Scientist: A tyrosine stands at the end of a helix, just before a loop carrying a proline and a tryptophan. It marks the site on our target, the lasso peptide biosynthesis B2 protein from Chitinophagia.

The target sequence is MGKPVDLHYQISDPSADQLTTLRAVKLALSRCHRYVPWNTECYTQALTARIMLRRRQIPMLLFVGFKKQEAGPLQGHAWTSCGSYILTGYRADLSSYSINGCFL

The starting binder, a 90-residue minibinder, is MKKLKKKEKEKKLKKKKKKELIKQLKEIKANRKNDIERFKEELGEIGKEALEIIREMPAGAEFRNFLVENFDFSPKEAAKFSKEMSEALQ

The predicted pose of the binder on its target:
């Protein structure tokens, strides 16, 4: 389903029409935790976003990464983007994560 | 003797668990319809779609299967990653 690509693979920034849709998707996914708090983890949101964008033929990338810590377990995260636009999984410290997977 | 009493205790436990599961199912069905309608009123068809999709995604085992099928994880790698992500995101 997701095609693995090089971690430096890039897609174009969204068009104005695509961005309108992306903002609506982002808002909807950010609000889902109100109704399904047991199933709104970052990987679930990323996968949901992928399904919604594939239905709309909007290209996006899904990233899976880990952040190493001095003590305790690895800190994992998943996020999605369309060009420079972060759709799900935004964190201020995303640059601290080592990307282990990048998928179309 | 002890074996018979254990069987009776297990039967009672199964019946209690079944009743609790039926109650949970009824609450989920009621909440799902109400949640979807509120989401559609608030965020339109995109909101309804998002909630319908995310509520159908099973947590845990199916996420691990999704990683294997779509991200080239082995079953062991998927289990480790899923556990680590769940712990990190708690």

Colleague: The structures are computed, and every effect comes from a model's rating of the interface, not from measurement. Each design is compared with its parent, the best binder so far.

Scientist: Take M57H, in the binder's second helix. The methionine lies against target T44, L47 and T48, with a backbone hydrogen bond to target N39. What happens?

Colleague: The design is predicted to bind more weakly, so the parent stays. No reliable pose emerges, but a polar ring may suit this partly greasy patch less well than a flexible methionine.

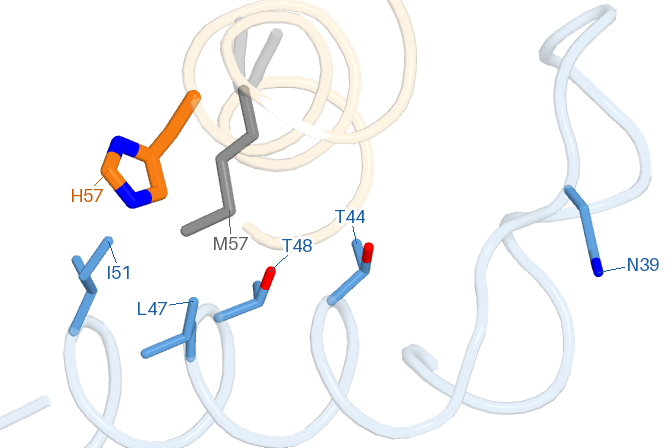
M57H near target N39, T44, L47, T48 and I51, with the old side chain gray, the new one orange and target residues blue. These views use one predicted model apiece and draw its polar contacts as dashes; the discussion ignores those that don't recur across predictions.

Scientist: What about P58F with M85Y? The proline, in the second helix, has no consistent contact, while the methionine, in the fourth, touches target Y43 and G76.

Colleague: Predicted binding is much stronger, and this becomes the parent. F58 rests on target V36 and P37, while Y85 packs against target Y35 and hydrogen-bonds to its backbone. The binder shifts, bringing its I28 and I36 onto that tyrosine and giving up the salt bridge from its E42 to target R34. Better nonpolar cover around the tyrosine probably helps, though neither replacement can be credited alone.

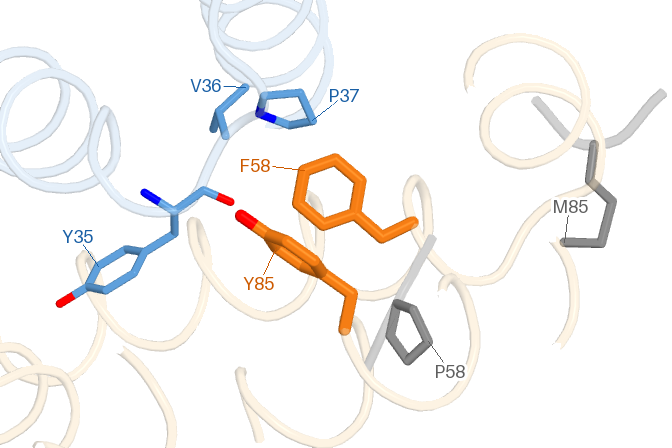
P58F and M85Y beside target Y35, V36 and P37, with the old binder laid onto the new pose.

Scientist: In the first helix, binder I36 touches target Y35, and binder L43 touches target L27, A28 and R31. How do I36F and L43D fare together?

Colleague: They are predicted to impair binding and are dropped. F36 still meets the tyrosine, and D43 forms a salt bridge with target R31 but loses target L27. The cost could lie in stripping water from the aspartate or in fitting the larger ring.

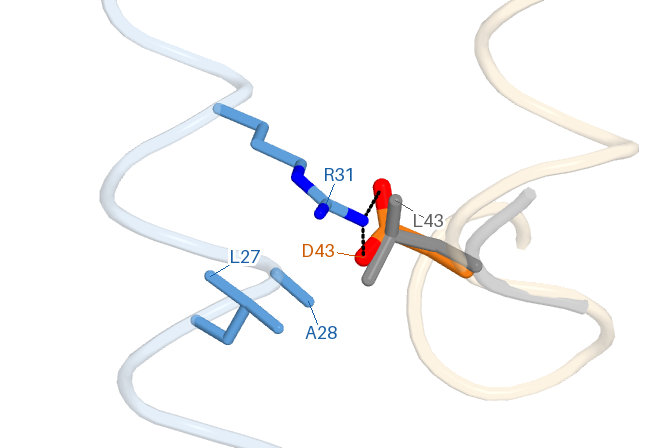
L43D beside target L27, A28 and R31.

Scientist: And M57L with L89F? Binder M57 now sits on target L47 and T48, and L89, in the fourth helix, on target Y35.

Colleague: This pair is predicted to bind more weakly, leaving the parent in place. F89 keeps the tyrosine contact, but L57 only grazes target T44, L47 and T48. Leucine may lack methionine's reach, although the phenylalanine could also contribute.

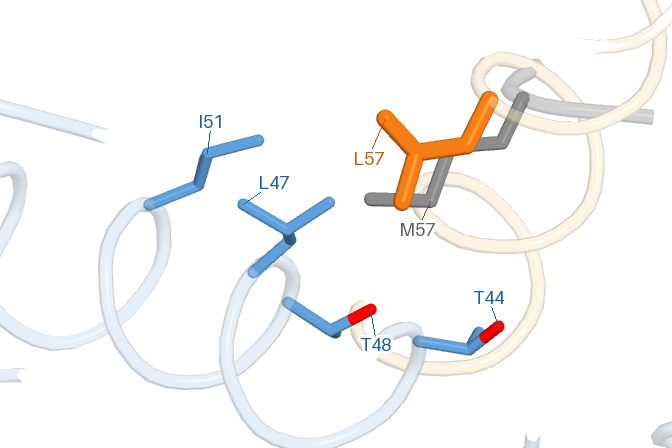
M57L beside target T44, L47, T48 and I51.

Scientist: Binder I28, in the first helix, leans on target Y35. What does I28T do?

Colleague: Predicted binding is far weaker, so isoleucine stays. Threonine makes no lasting contact, and binder D35 also stops packing on the tyrosine. Both side chains are branched, but threonine is smaller and polar, which suggests that the ring needs a substantial hydrocarbon partner here.

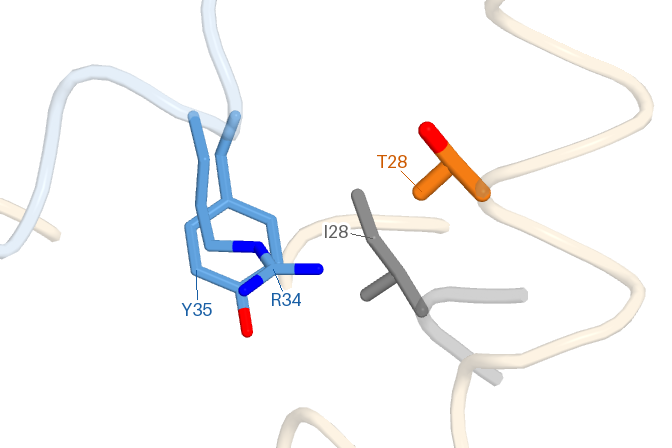
I28T beside target R34 and Y35.

Scientist: What of E49W, in the second helix? The glutamate packs on target M52 and forms salt bridges with target R55 and R56.

Colleague: It is predicted to impair binding severely and is discarded. The pose is too uncertain to read contacts from. Presumably a bulky, neutral ring is a poor substitute for a negative charge beside these arginines.

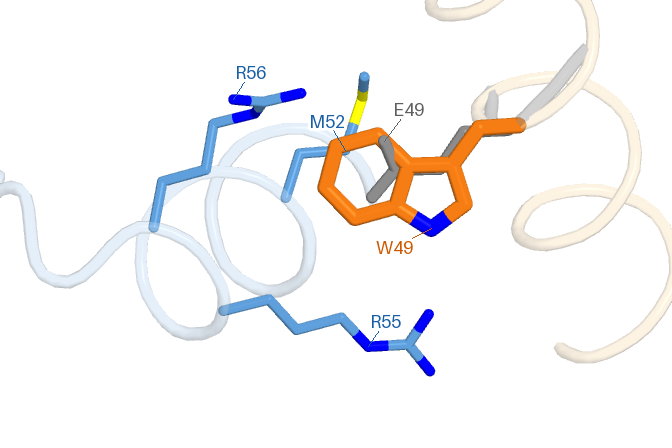
E49W beside target M52, R55 and R56.

Scientist: Binder F66, in the third helix, touches target T40. How about F66Y?

Colleague: Predicted binding is about the same, and the parent is kept. The tyrosine only brushes that threonine, so close packing there may matter little.

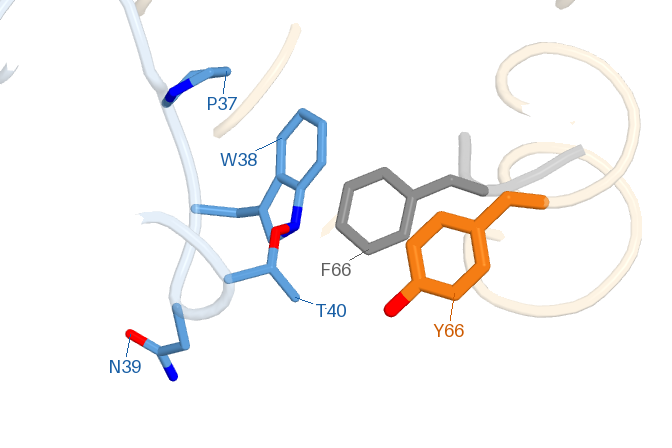
F66Y beside target P37, W38, N39 and T40.

Scientist: Suppose that phenylalanine changes by F66H, together with I54Y. The isoleucine, in the second helix, contacts target C32, V36, T44 and T48.

Colleague: The design is predicted to bind about as tightly as the parent, which stays. Y54 keeps those contacts except the valine, and H66 moves onto target W38. There seems to be room for a ring at 54, unless opposing effects cancel.

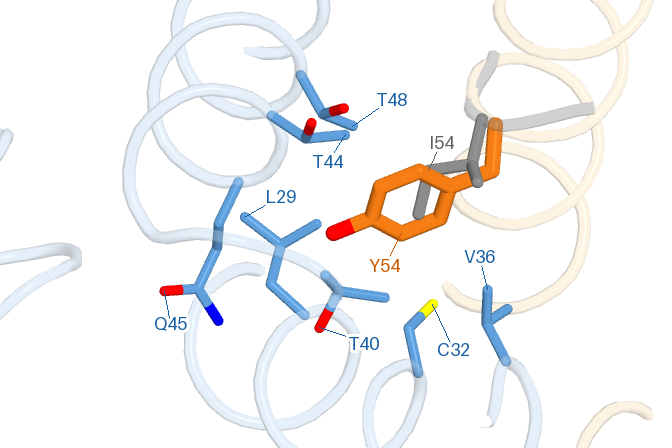
I54Y among target L29, C32, V36, T40, T44, Q45 and T48.

Scientist: What about L21M with L43Y, both in the first helix? Binder L21 touches target P37, and L43 lies on target L27, A28 and R31.

Colleague: Predicted binding hardly changes, so neither is adopted. M21 still covers the proline. Y43 lets go of target A28 and hydrogen-bonds to target R31, plausibly an even trade.

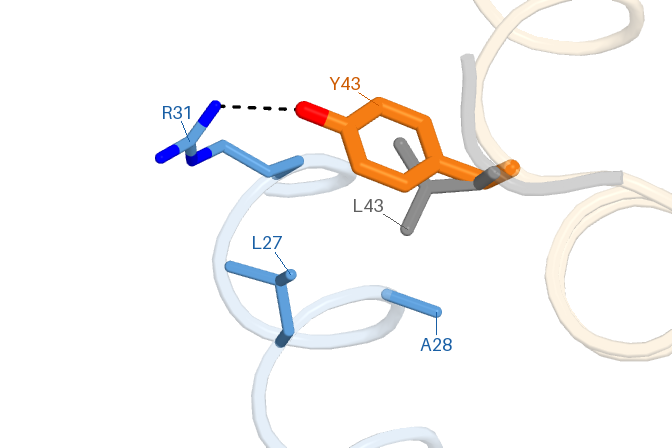
L43Y beside target L27, A28 and R31.

Scientist: And L43Y paired with E20G? That first-helix glutamate just skims target W38.

Colleague: The parent stays, with predicted binding essentially level. Y43 makes the same contacts as before, and G20 has no steady partner. The glutamate's side chain apparently adds little in this parent.

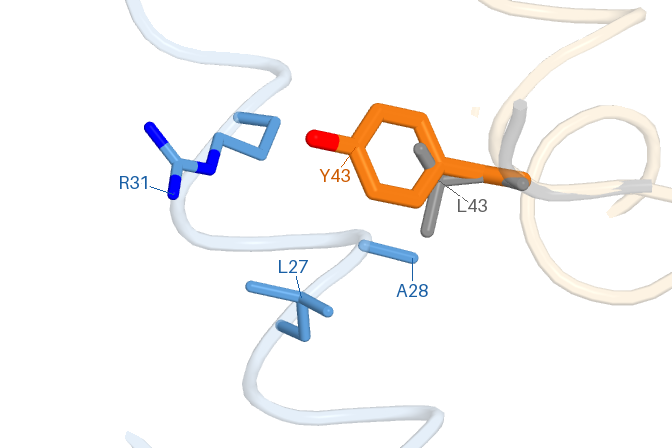
L43Y, from the design with E20G, near target L27, A28 and R31.

Scientist: What if L43N alone replaces the leucine lying on target L27, A28 and R31?

Colleague: It is predicted to leave binding about unchanged and isn't adopted here. Asparagine gives up the packing and hydrogen-bonds to target R31, which may just repay the loss.

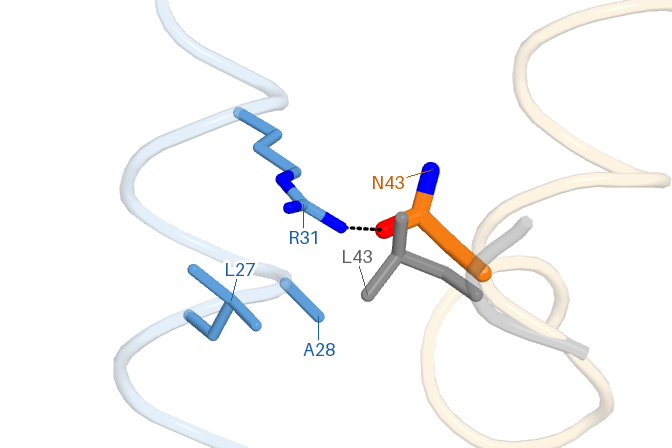
L43N beside target L27, A28 and R31.

Scientist: How does M57E fare, where the binder's methionine meets target L47 and T48?

Colleague: Predicted binding is weaker, and methionine is retained. Glutamate hydrogen-bonds to target T48 but loses the packing. Taken with the histidine and leucine designs, this suggests a preference for a long, flexible, nonpolar side chain.

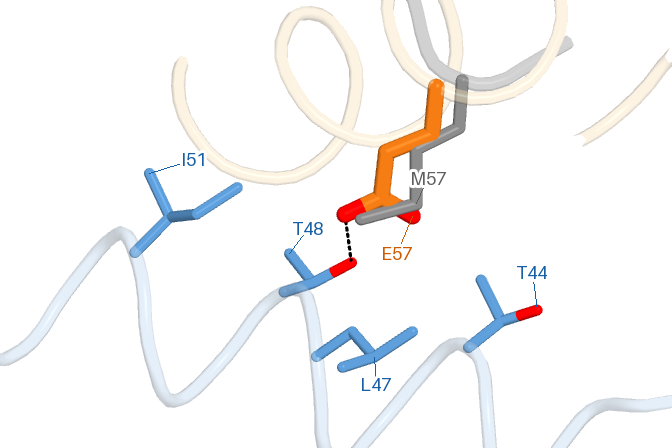
M57E beside target T44, L47, T48 and I51.

Scientist: Consider I53A with I54M, in the second helix. Binder I53 touches target T48, I51, M52 and R55, and I54 touches target C32, V36, T44 and T48.

Colleague: Together they are predicted to improve binding, giving a new parent. A53 keeps target I51 and M52, while M54 reaches target C32, Y35, V36 and T48. Binder I46 gains target A28 and M52, though binder E49 loses its bridge to target R55. Removing branched side chains may let the helix settle better, but their separate effects are unknown.

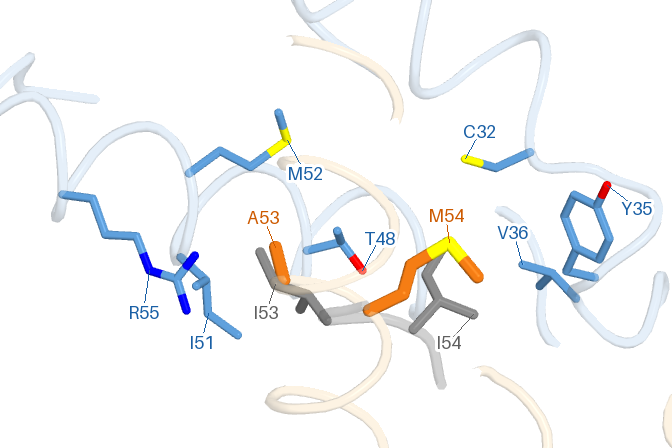
I53A and I54M beside target C32, Y35, V36, T48, I51, M52 and R55.

Scientist: From there, what about A53E with F66M? The alanine touches target I51 and M52, and the phenylalanine now meets target T40 and Y43.

Colleague: That design is predicted to bind much more weakly and is set aside. E53 forms salt bridges with target R55 and R56, and M66 keeps only target Y43. However, the pose shifts, and binder I46 comes away from target V25, A28 and M52. The new charge pairs may not repay that lost packing, whichever replacement causes the movement.

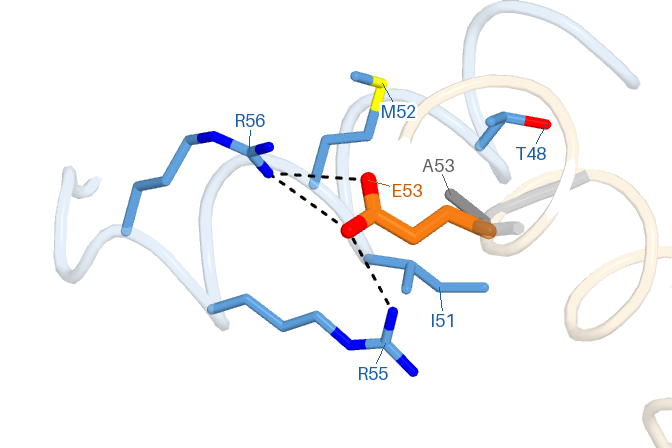
A53E beside target T48, I51, M52, R55 and R56.

Scientist: Binder L43 still lies on target L27, A28 and R31. What does L43N do in the parent carrying A53 and M54?

Colleague: Here it is predicted to bind more tightly, and it becomes the parent. N43 again hydrogen-bonds to target R31. Binder D35 gains a hydrogen bond to target Y35, binder Y85 bonds to that tyrosine's backbone, and binder A50 meets target A28. Since this replacement was neutral earlier, its benefit seems to depend on how the neighbouring helix sits.

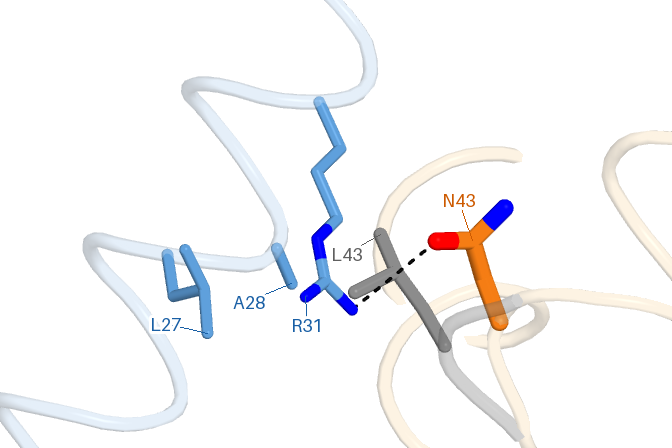
L43N, in the binder carrying A53 and M54, beside target L27, A28 and R31.

Scientist: And F39V with E62M? Binder F39, in the first helix, covers target R31, C32 and Y35. E62, in the third, packs on target L47, forms a salt bridge with target R50 and hydrogen-bonds to the backbone of target M1.

Colleague: Predicted binding is far weaker, so both are dropped. V39 barely reaches target Y35, M62 only grazes target M1, and binder I36 loses the tyrosine. Valine probably cannot fill the ring's space, and methionine cannot pair with a charge. Either loss could dominate.

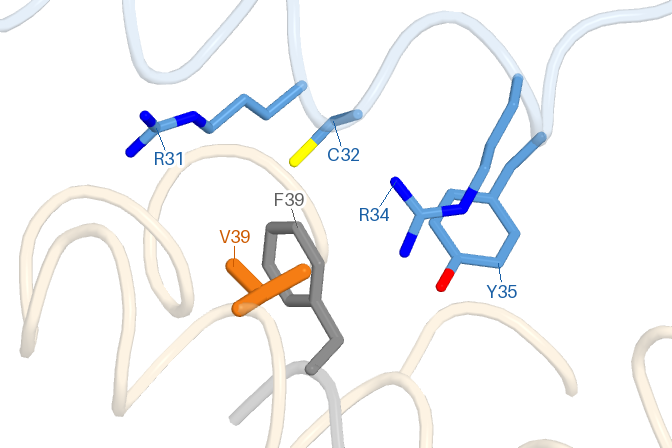
F39V beside target R31, C32, R34 and Y35.

Scientist: What about M54Q with F58M, in the second helix? Binder M54 rests on target C32 and V36, and F58 on target P37 and T44.

Colleague: They are predicted to impair binding, and the parent stands. Q54 keeps only the valine, while M58 touches target V36 and T44 but leaves the proline. A polar amide may suit this nonpolar spot poorly, or the ring over the proline may be missed.

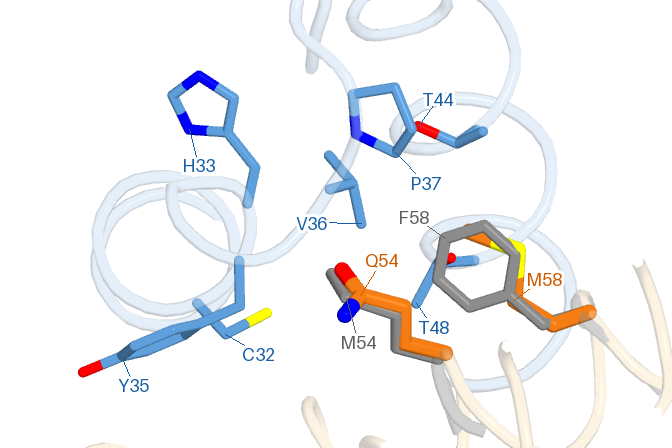
M54Q and F58M beside target C32, H33, Y35, V36, P37, T44 and T48.

Scientist: Which design is best overall?

Colleague: The one carrying L43N, I53A, I54M, P58F and M85Y. It is predicted to bind far more tightly than the start, with a confidently modelled interface.

Its sequence is MKKLKKKEKEKKLKKKKKKELIKQLKEIKANRKNDIERFKEENGEIGKEALEAMREMFAGAEFRNFLVENFDFSPKEAAKFSKEYSEALQ

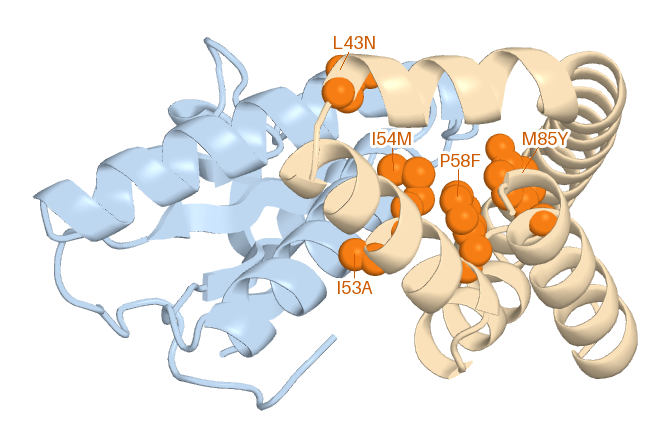
The whole final complex, with the target pale blue, the binder pale orange and side chains that differ from the start as orange spheres.

Scientist: So what does this target want from a binder?

Colleague: The predictions favor surrounding target Y35 with nonpolar side chains, including binder I28, I36, F39 and L89, with hydrogen bonds from binder D35 and Y85. Of the nonpolar group, I28 has the clearest individual support. They also favor a flexible methionine at binder 57 against target T44 and L47, and an acid at 49 facing target R56.

Paired replacements point, less certainly, to a ring at binder 58 over target P37, a small residue at 53 beside methionine at 54, and glutamate at 62 near target R50. Binder 43 benefits from a neutral hydrogen-bonding partner for target R31 in the final setting, while 66 tolerates other rings in an earlier parent.

The predictions argue against a small polar residue at 28, a bulky neutral one at 49, polar side chains at 57, and adding salt bridges at the expense of existing packing.